Designing a minibinder against a Rap1a/Tai family immunity protein

The target is a Rap1a/Tai family immunity protein from Gammaproteobacteria.

Target sequence: MRISKIILILVLSFSPFIHAEKTISISNGFVSGNTFIALDTVGKNIYSQGVIDGMLIAPMYGAPKLNLAVLEQCTKGMTGKQLVAIFNKYLKSNPEIWHESMHTIIYRAMFEACNSYAN

Starting binder sequence: QFSPGMTADEQVVFELAGFANFFKRNGYKDPELFREGIELAEGVAKDNPANPELRAKALARRDKFRELLRKAQ

The predicted pose of the binder on its target:
């Protein structure tokens, strides 16, 4: 009887668990850039404020507080109209990404807007 | 900026540079935020032993947050 053959089979069965757990797929979300562009003004305002509100509570879901500190300070006093203007400008400047998820486009737009100030 | 093909750890290092500059420009004195920046940067360095360029960038970001922390205490 070959116990070593059984042990080898069991070791091979456990190898798949070493897949990288650090690779995280970002959800596609509910809205693309193309869908956002087609929304009317009310829809753009409501969606944009909803996404930003969700980002502002991200630390409650384990996200780093660094992102909240920057986003909260940067958006202080902004209206939905101003948020939409920032996103429209970013979309207009980047037509190659209109097919991507709008919530990821918003993150990039806000990162650029917040971190481009040399104040 | 965020590029196609940028890994999660490359994105963290890119973001930490922007955040450190934002905190410096806006006069933040928040030791807990700066300790978080140090920990994230050290995590990237630890997790990428075979990527010396990324490790060097991560450690540079850690050092920026260490200086912010020193000035905030």
């Amino acid at each position: 009887m070959r116990i070593s053959k059984i042990i080898l089979i069991l070791v091979l069965s456990f190898s798949p668990f070493i897949h990288a757990e650090k690779t995280i797929s970002i959800s596609n979300g509910f809205v693309s850039g193309n869908t956002f562009i087609a929304l009317d003004t009310v829809g753009k305002n409501i969606y944009s404020q909803g996404v930003i509100d969700g980002m502002l509570i991200a630390p409650m879901y384990g996200a780093p507080k660094l992102n909240l500190a920057v986003l909260e300070q940067c958006t202080k006093g902004m209206t939905g109209k101003q948020l939409v203007a920032i996103f429209n400008k970013y979309l207009k400047s980047n037509p190659e990404i209109w097919h991507e998820s709008m919530h990821t486009i918003i993150y990039r737009a806000m990162f650029e807007a917040c971190n481009s100030y040399a104040n | 900026q965020f590029s196609p093909g940028m890994t999660a750890d490359e994105q963290v290092v890119f973001e930490l540079a922007g955040f450190a500059n934002f905190f410096k420009r806006n006069g933040y004195k928040d030791p807990e935020l700066f300790r978080e920046g140090i920990e994230l940067a050290e995590g990237v360095a630890k997790d990428n032993p075979a990527n010396p360029e990324l490790r060097a960038k991560a450690l540079a970001r850690r050092d920026k947050f260490r200086e912010l922390l020193r000035k905030a205490q």

All structures and binding changes here are computed predictions, not measurements.

1. Q: Does G18A favour or disfavour binding to the target? A: It is predicted to favour binding. In the binder's first helix, G18 only grazes target F111 and N115, whereas alanine rests its methyl group against both. The gain probably comes from filling a small gap, and alanine also suits a helix better than glycine. A salt bridge between binder D47 and target K22 is lost, but the variant still comes out ahead and becomes the parent sequence.

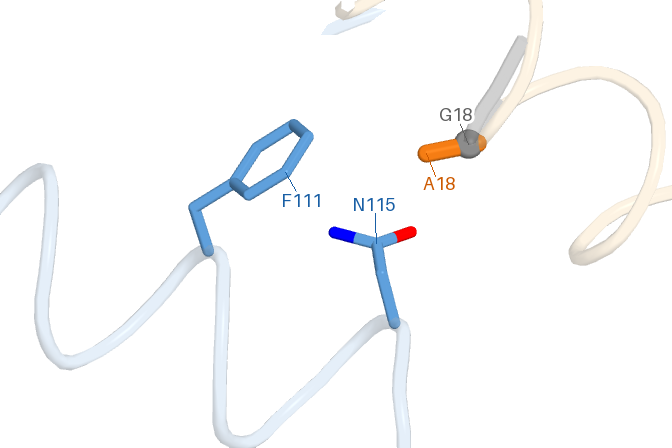
G18A beside target F111 and N115, with the old side chain in gray, the new one in orange and target residues in blue. The close-ups each come from a single predicted structure, whose polar contacts are dashed; the text counts only contacts that most of the models share.

2. Q: Does the E15Y variant outperform the parent sequence? A: No, its predicted binding is far worse. Binder E15, in the first helix, hydrogen-bonds to target Y107 and lies against target F111. With tyrosine there, the binder cannot be placed on the target with confidence, so its new contacts are unknown. The bulky ring may be unable to reproduce the glutamate's hydrogen bond in the space available.

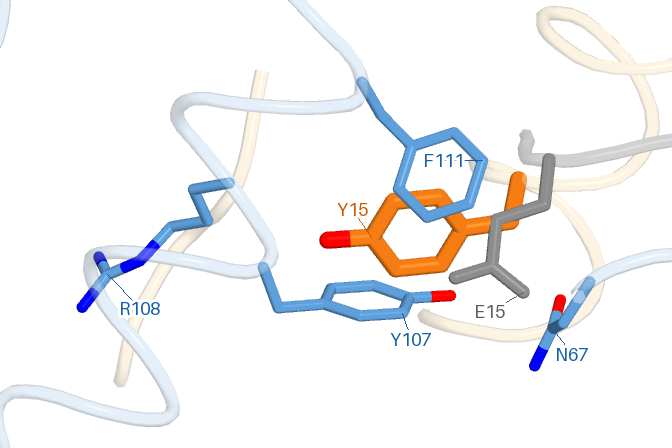
E15Y with target N67, Y107, R108 and F111.

3. Q: Would you expect E36K to stabilise or destabilise the complex? A: The modelled complex is strongly destabilised. From the binder's second helix, E36 nestles against target P64, K65 and L66 and hydrogen-bonds to the backbone of the last two. They begin a target helix, where exposed backbone NH groups typically welcome a negative charge. The lysine variant yields no reliable binding arrangement, plausibly because its positive side chain cannot accept those bonds.

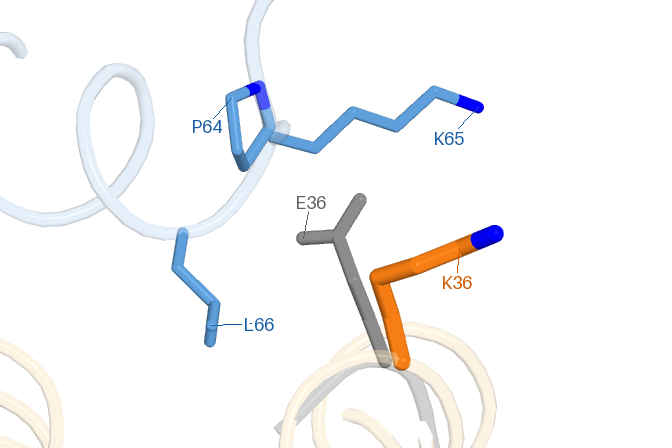
E36K laid onto the parent's pose, near target P64, K65 and L66.

4. Q: I only have budget for variants predicted to improve binding. Does Y28H qualify? A: It doesn't; computed binding is about flat. Y28 sits in a binder loop and brushes target A69 and Q73, while histidine keeps only a faint contact with Q73. Neither ring appears to contribute much, and the parent sequence keeps its tyrosine.

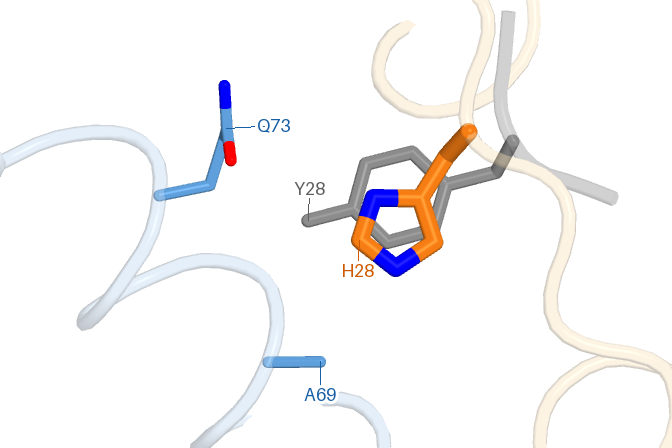
Y28H next to target A69 and Q73.

5. Q: How would E36D change the binder's engagement with the target? A: It is predicted to weaken engagement greatly. Aspartate keeps the negative charge but is one methylene shorter. It only skims target K65 and L66, losing the backbone hydrogen bonds and the contact with target P64. Charge alone seems insufficient here: the carboxylate apparently has to reach the backbone.

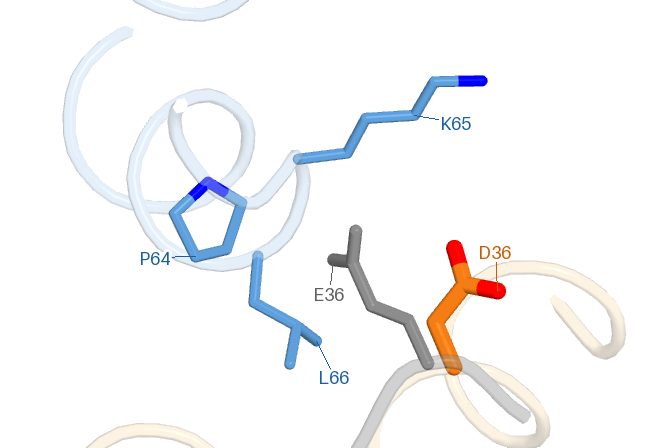
E36D alongside target P64, K65 and L66.

6. Q: Does E36S favour or disfavour binding? A: It heavily disfavours binding in the prediction. Serine retains just a glancing contact with target L66, where glutamate fits against P64 through L66 and bonds to the backbone. A hydroxyl can accept hydrogen bonds, but on so short a side chain it probably cannot span the distance.

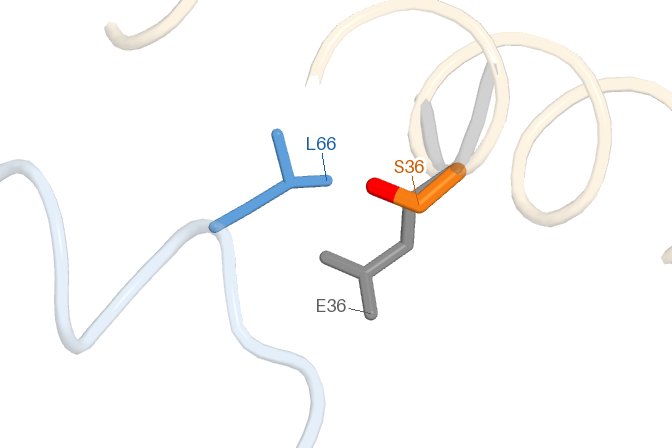
E36S near target L66, with the parent binder laid onto the variant's pose.

7. Q: Does the F19H variant outperform the parent sequence? A: No, it is expected to bind less well. F19, in the binder's first helix, presses against target L66, N67, V70 and F111. Histidine keeps the others but loses L66. This patch is largely hydrophobic, so a smaller, more polar ring is likely a poorer match.

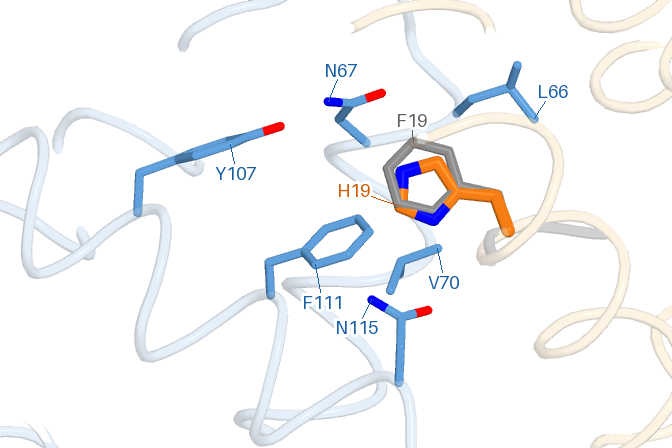
F19H among target L66, N67, V70, Y107, F111 and N115.

8. Q: Would you expect E15N to make the complex more or less stable? A: The complex is predicted to be much less stable. Like the glutamate it replaces, asparagine hydrogen-bonds to target Y107 and sits against target F111, so the contacts do not explain the drop. Glutamate's charge or its extra length may matter, but this substitution changes both at once.

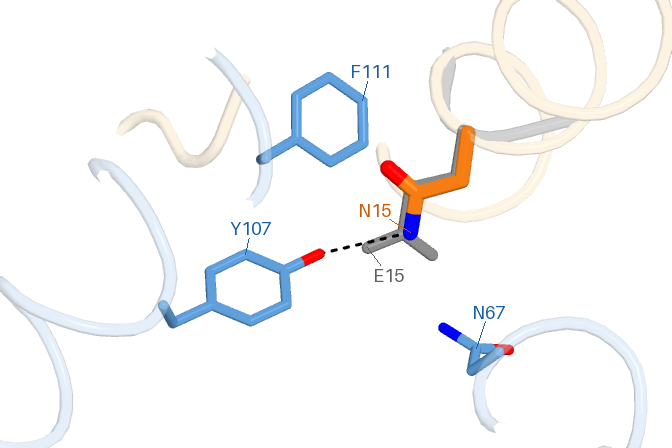
E15N with target N67, Y107 and F111, the parent binder overlaid on the variant's pose.

9. Q: My budget covers only predicted gains in binding. Does Y28F qualify? A: It qualifies; computed binding goes up. Removing the hydroxyl turns this loop residue's light touch on target A69 and Q73 into firm packing against Q73. The less polar ring may settle closer to the target than either tyrosine or histidine does. Y28F joins G18A in the parent sequence.

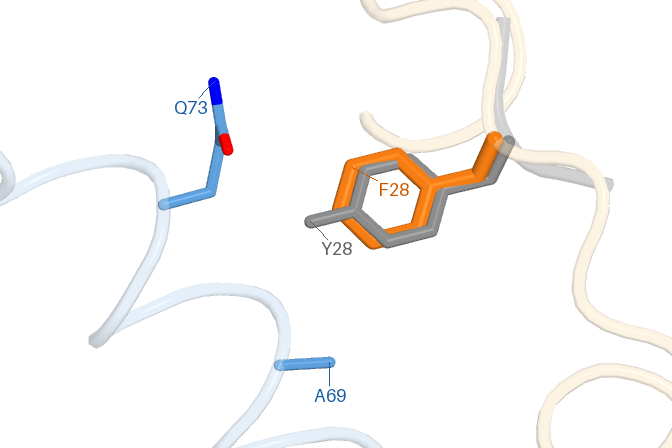
Y28F beside target A69 and Q73.

10. Q: How would E36M change engagement with the target? A: Modelled engagement weakens sharply. Methionine is long enough to lie against target K65 and L66, but it loses glutamate's backbone hydrogen bonds and its contact with target P64. Elsewhere, binder L40 parts from target P64, and binder F65 from target L66. This suggests that length alone is insufficient, and that the glutamate's bonds help seat the surrounding hydrophobic contacts.

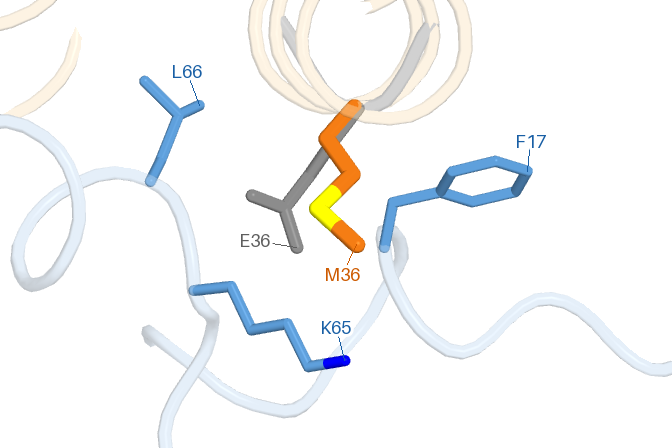
E36M with target F17, K65 and L66, the parent binder laid onto the variant's pose.

11. Q: Does V12A favour or disfavour binding? A: It is predicted to do neither. Position 12 lies in the binder's first helix, but neither valine nor alanine makes a lasting contact with the target. Trimming the side chain seems to cost nothing and offer nothing, so V12 stays.

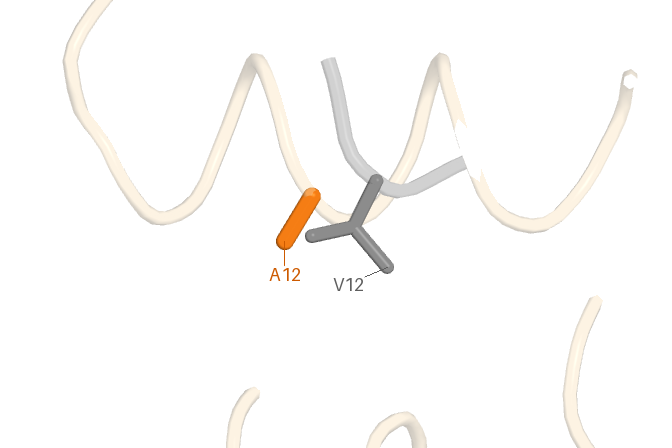
V12A, with no target residue close enough to be drawn.

12. Q: Does the P4E variant outperform the parent sequence? A: No, their predicted binding is much alike. P4, in a loop near the binder's N-terminus, has no persistent contact with the target. Glutamate puts a negative charge near target E100 with no evident penalty, perhaps because a loop side chain can move to ease the repulsion. The substitution is not carried forward.

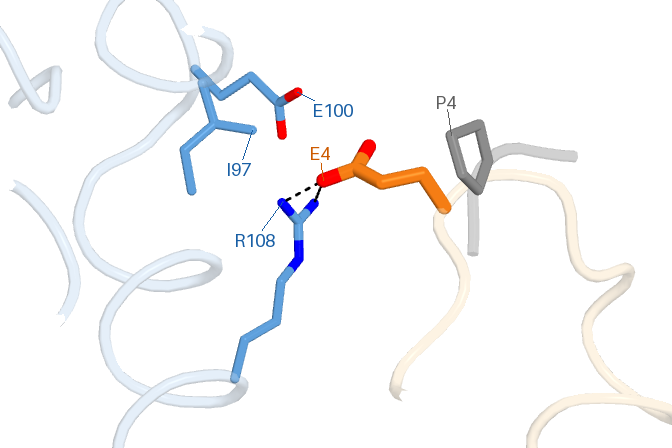
P4E with target I97, E100 and R108.

13. Q: Would you expect A18L to stabilise or destabilise the complex? A: The prediction is a destabilised complex. Binder A18 fits against target F111 and N115, whereas leucine holds on only to N115. The gap that accommodates a methyl group is probably too tight for a larger, branched side chain.

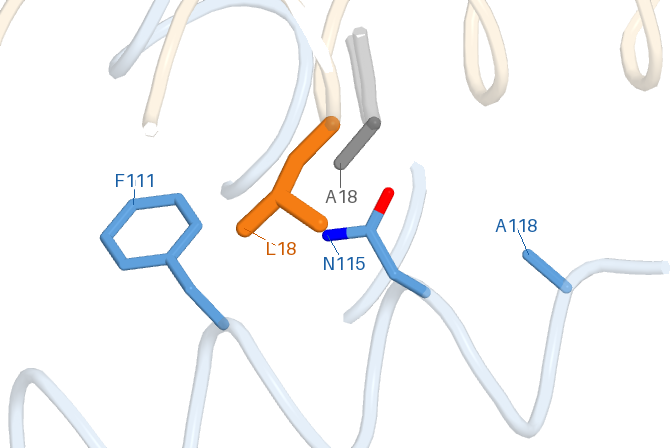
A18L near target F111, N115 and A118.

14. Q: I can only fund variants expected to bind better. Does A18F qualify? A: It doesn't; predicted binding goes down. Phenylalanine meets both target F111 and N115, as alanine does, so no lost contact accounts for the result. With glycine, leucine and phenylalanine all trailing alanine, the simplest reading is that this site prefers a small side chain to either none or a bulky one.

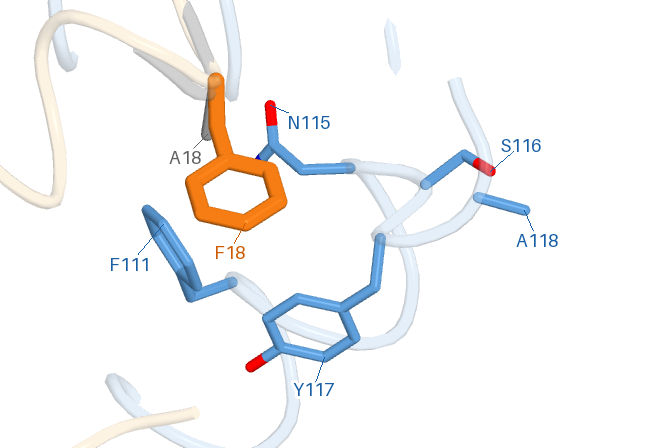
A18F with target F111, N115, S116, Y117 and A118.

15. Q: How would L33F change the binder's engagement? A: It weakens predicted engagement by a wide margin. L33, in the binder's second helix, lies against target K65, L66 and A69. Phenylalanine keeps the same partners, and binder E32 even gains a salt bridge to target K65, so the contacts leave the loss unexplained. One possibility is that the larger, rigid ring disturbs the fit of binder E36, a helical turn away.

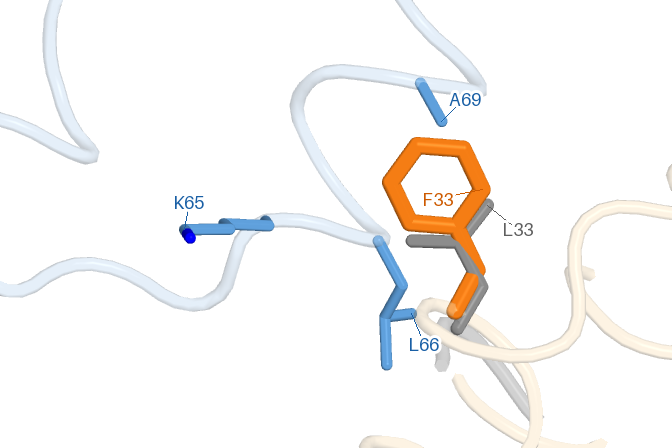
L33F beside target K65, L66 and A69.

16. Q: Does F22K favour or disfavour binding? A: It is predicted to disfavour binding severely. In the parent sequence, F22 extends from the first helix to cover target V70, Q73, C74 and C114. The lysine variant gives no dependable model of the complex. A likely reason is that it removes a broad ring from a mostly nonpolar patch and supplies a charge that is costly to bury.

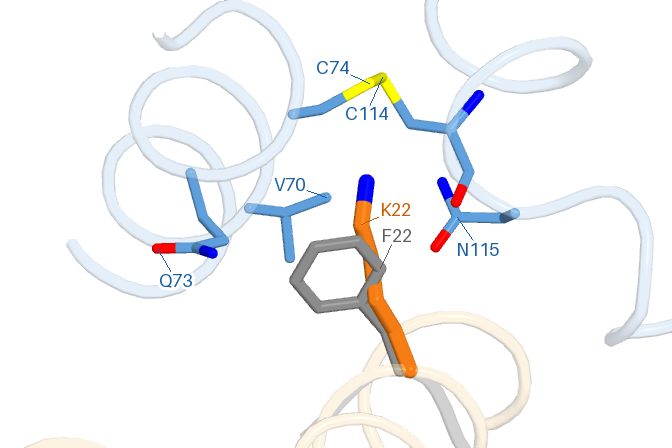
F22K laid onto the parent's pose, with target V70, Q73, C74, C114 and N115.

The best design overall is G18A/Y28F. It is predicted to bind far better than the starting sequence, and its interface is modelled with confidence.

Final binder sequence: QFSPGMTADEQVVFELAAFANFFKRNGFKDPELFREGIELAEGVAKDNPANPELRAKALARRDKFRELLRKAQ

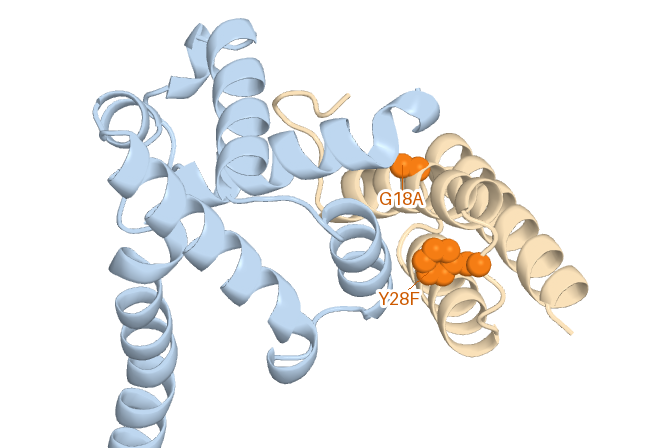
The final complex, with the target in pale blue, the binder in pale orange and the G18A/Y28F side chains as orange spheres.

What does this target want from a binder? The predictions favour a hydrophobic face over target L66, V70 and F111. On the binder, that means phenylalanine at 19 and 22 and leucine at 33, with a small alanine at 18 against target F111 and N115, and phenylalanine at 28 against target Q73. Binder F2, F14, F23, R25, L40 and F65 complete the modelled interface, though no variant tests them.

The predictions also favour glutamate at two binder positions. E15 hydrogen-bonds to target Y107, and neither tyrosine nor asparagine can stand in for it. E36 bonds to the backbone of target K65 and L66, and appears to need both its length and its carboxylate.

The substitutions to avoid, on this computed evidence, are those that replace either glutamate, add bulk at binder positions 18 or 33, or bring polarity or charge to 19 or 22. Those tried at binder positions 4 and 12, outside the packed interface, make little predicted difference.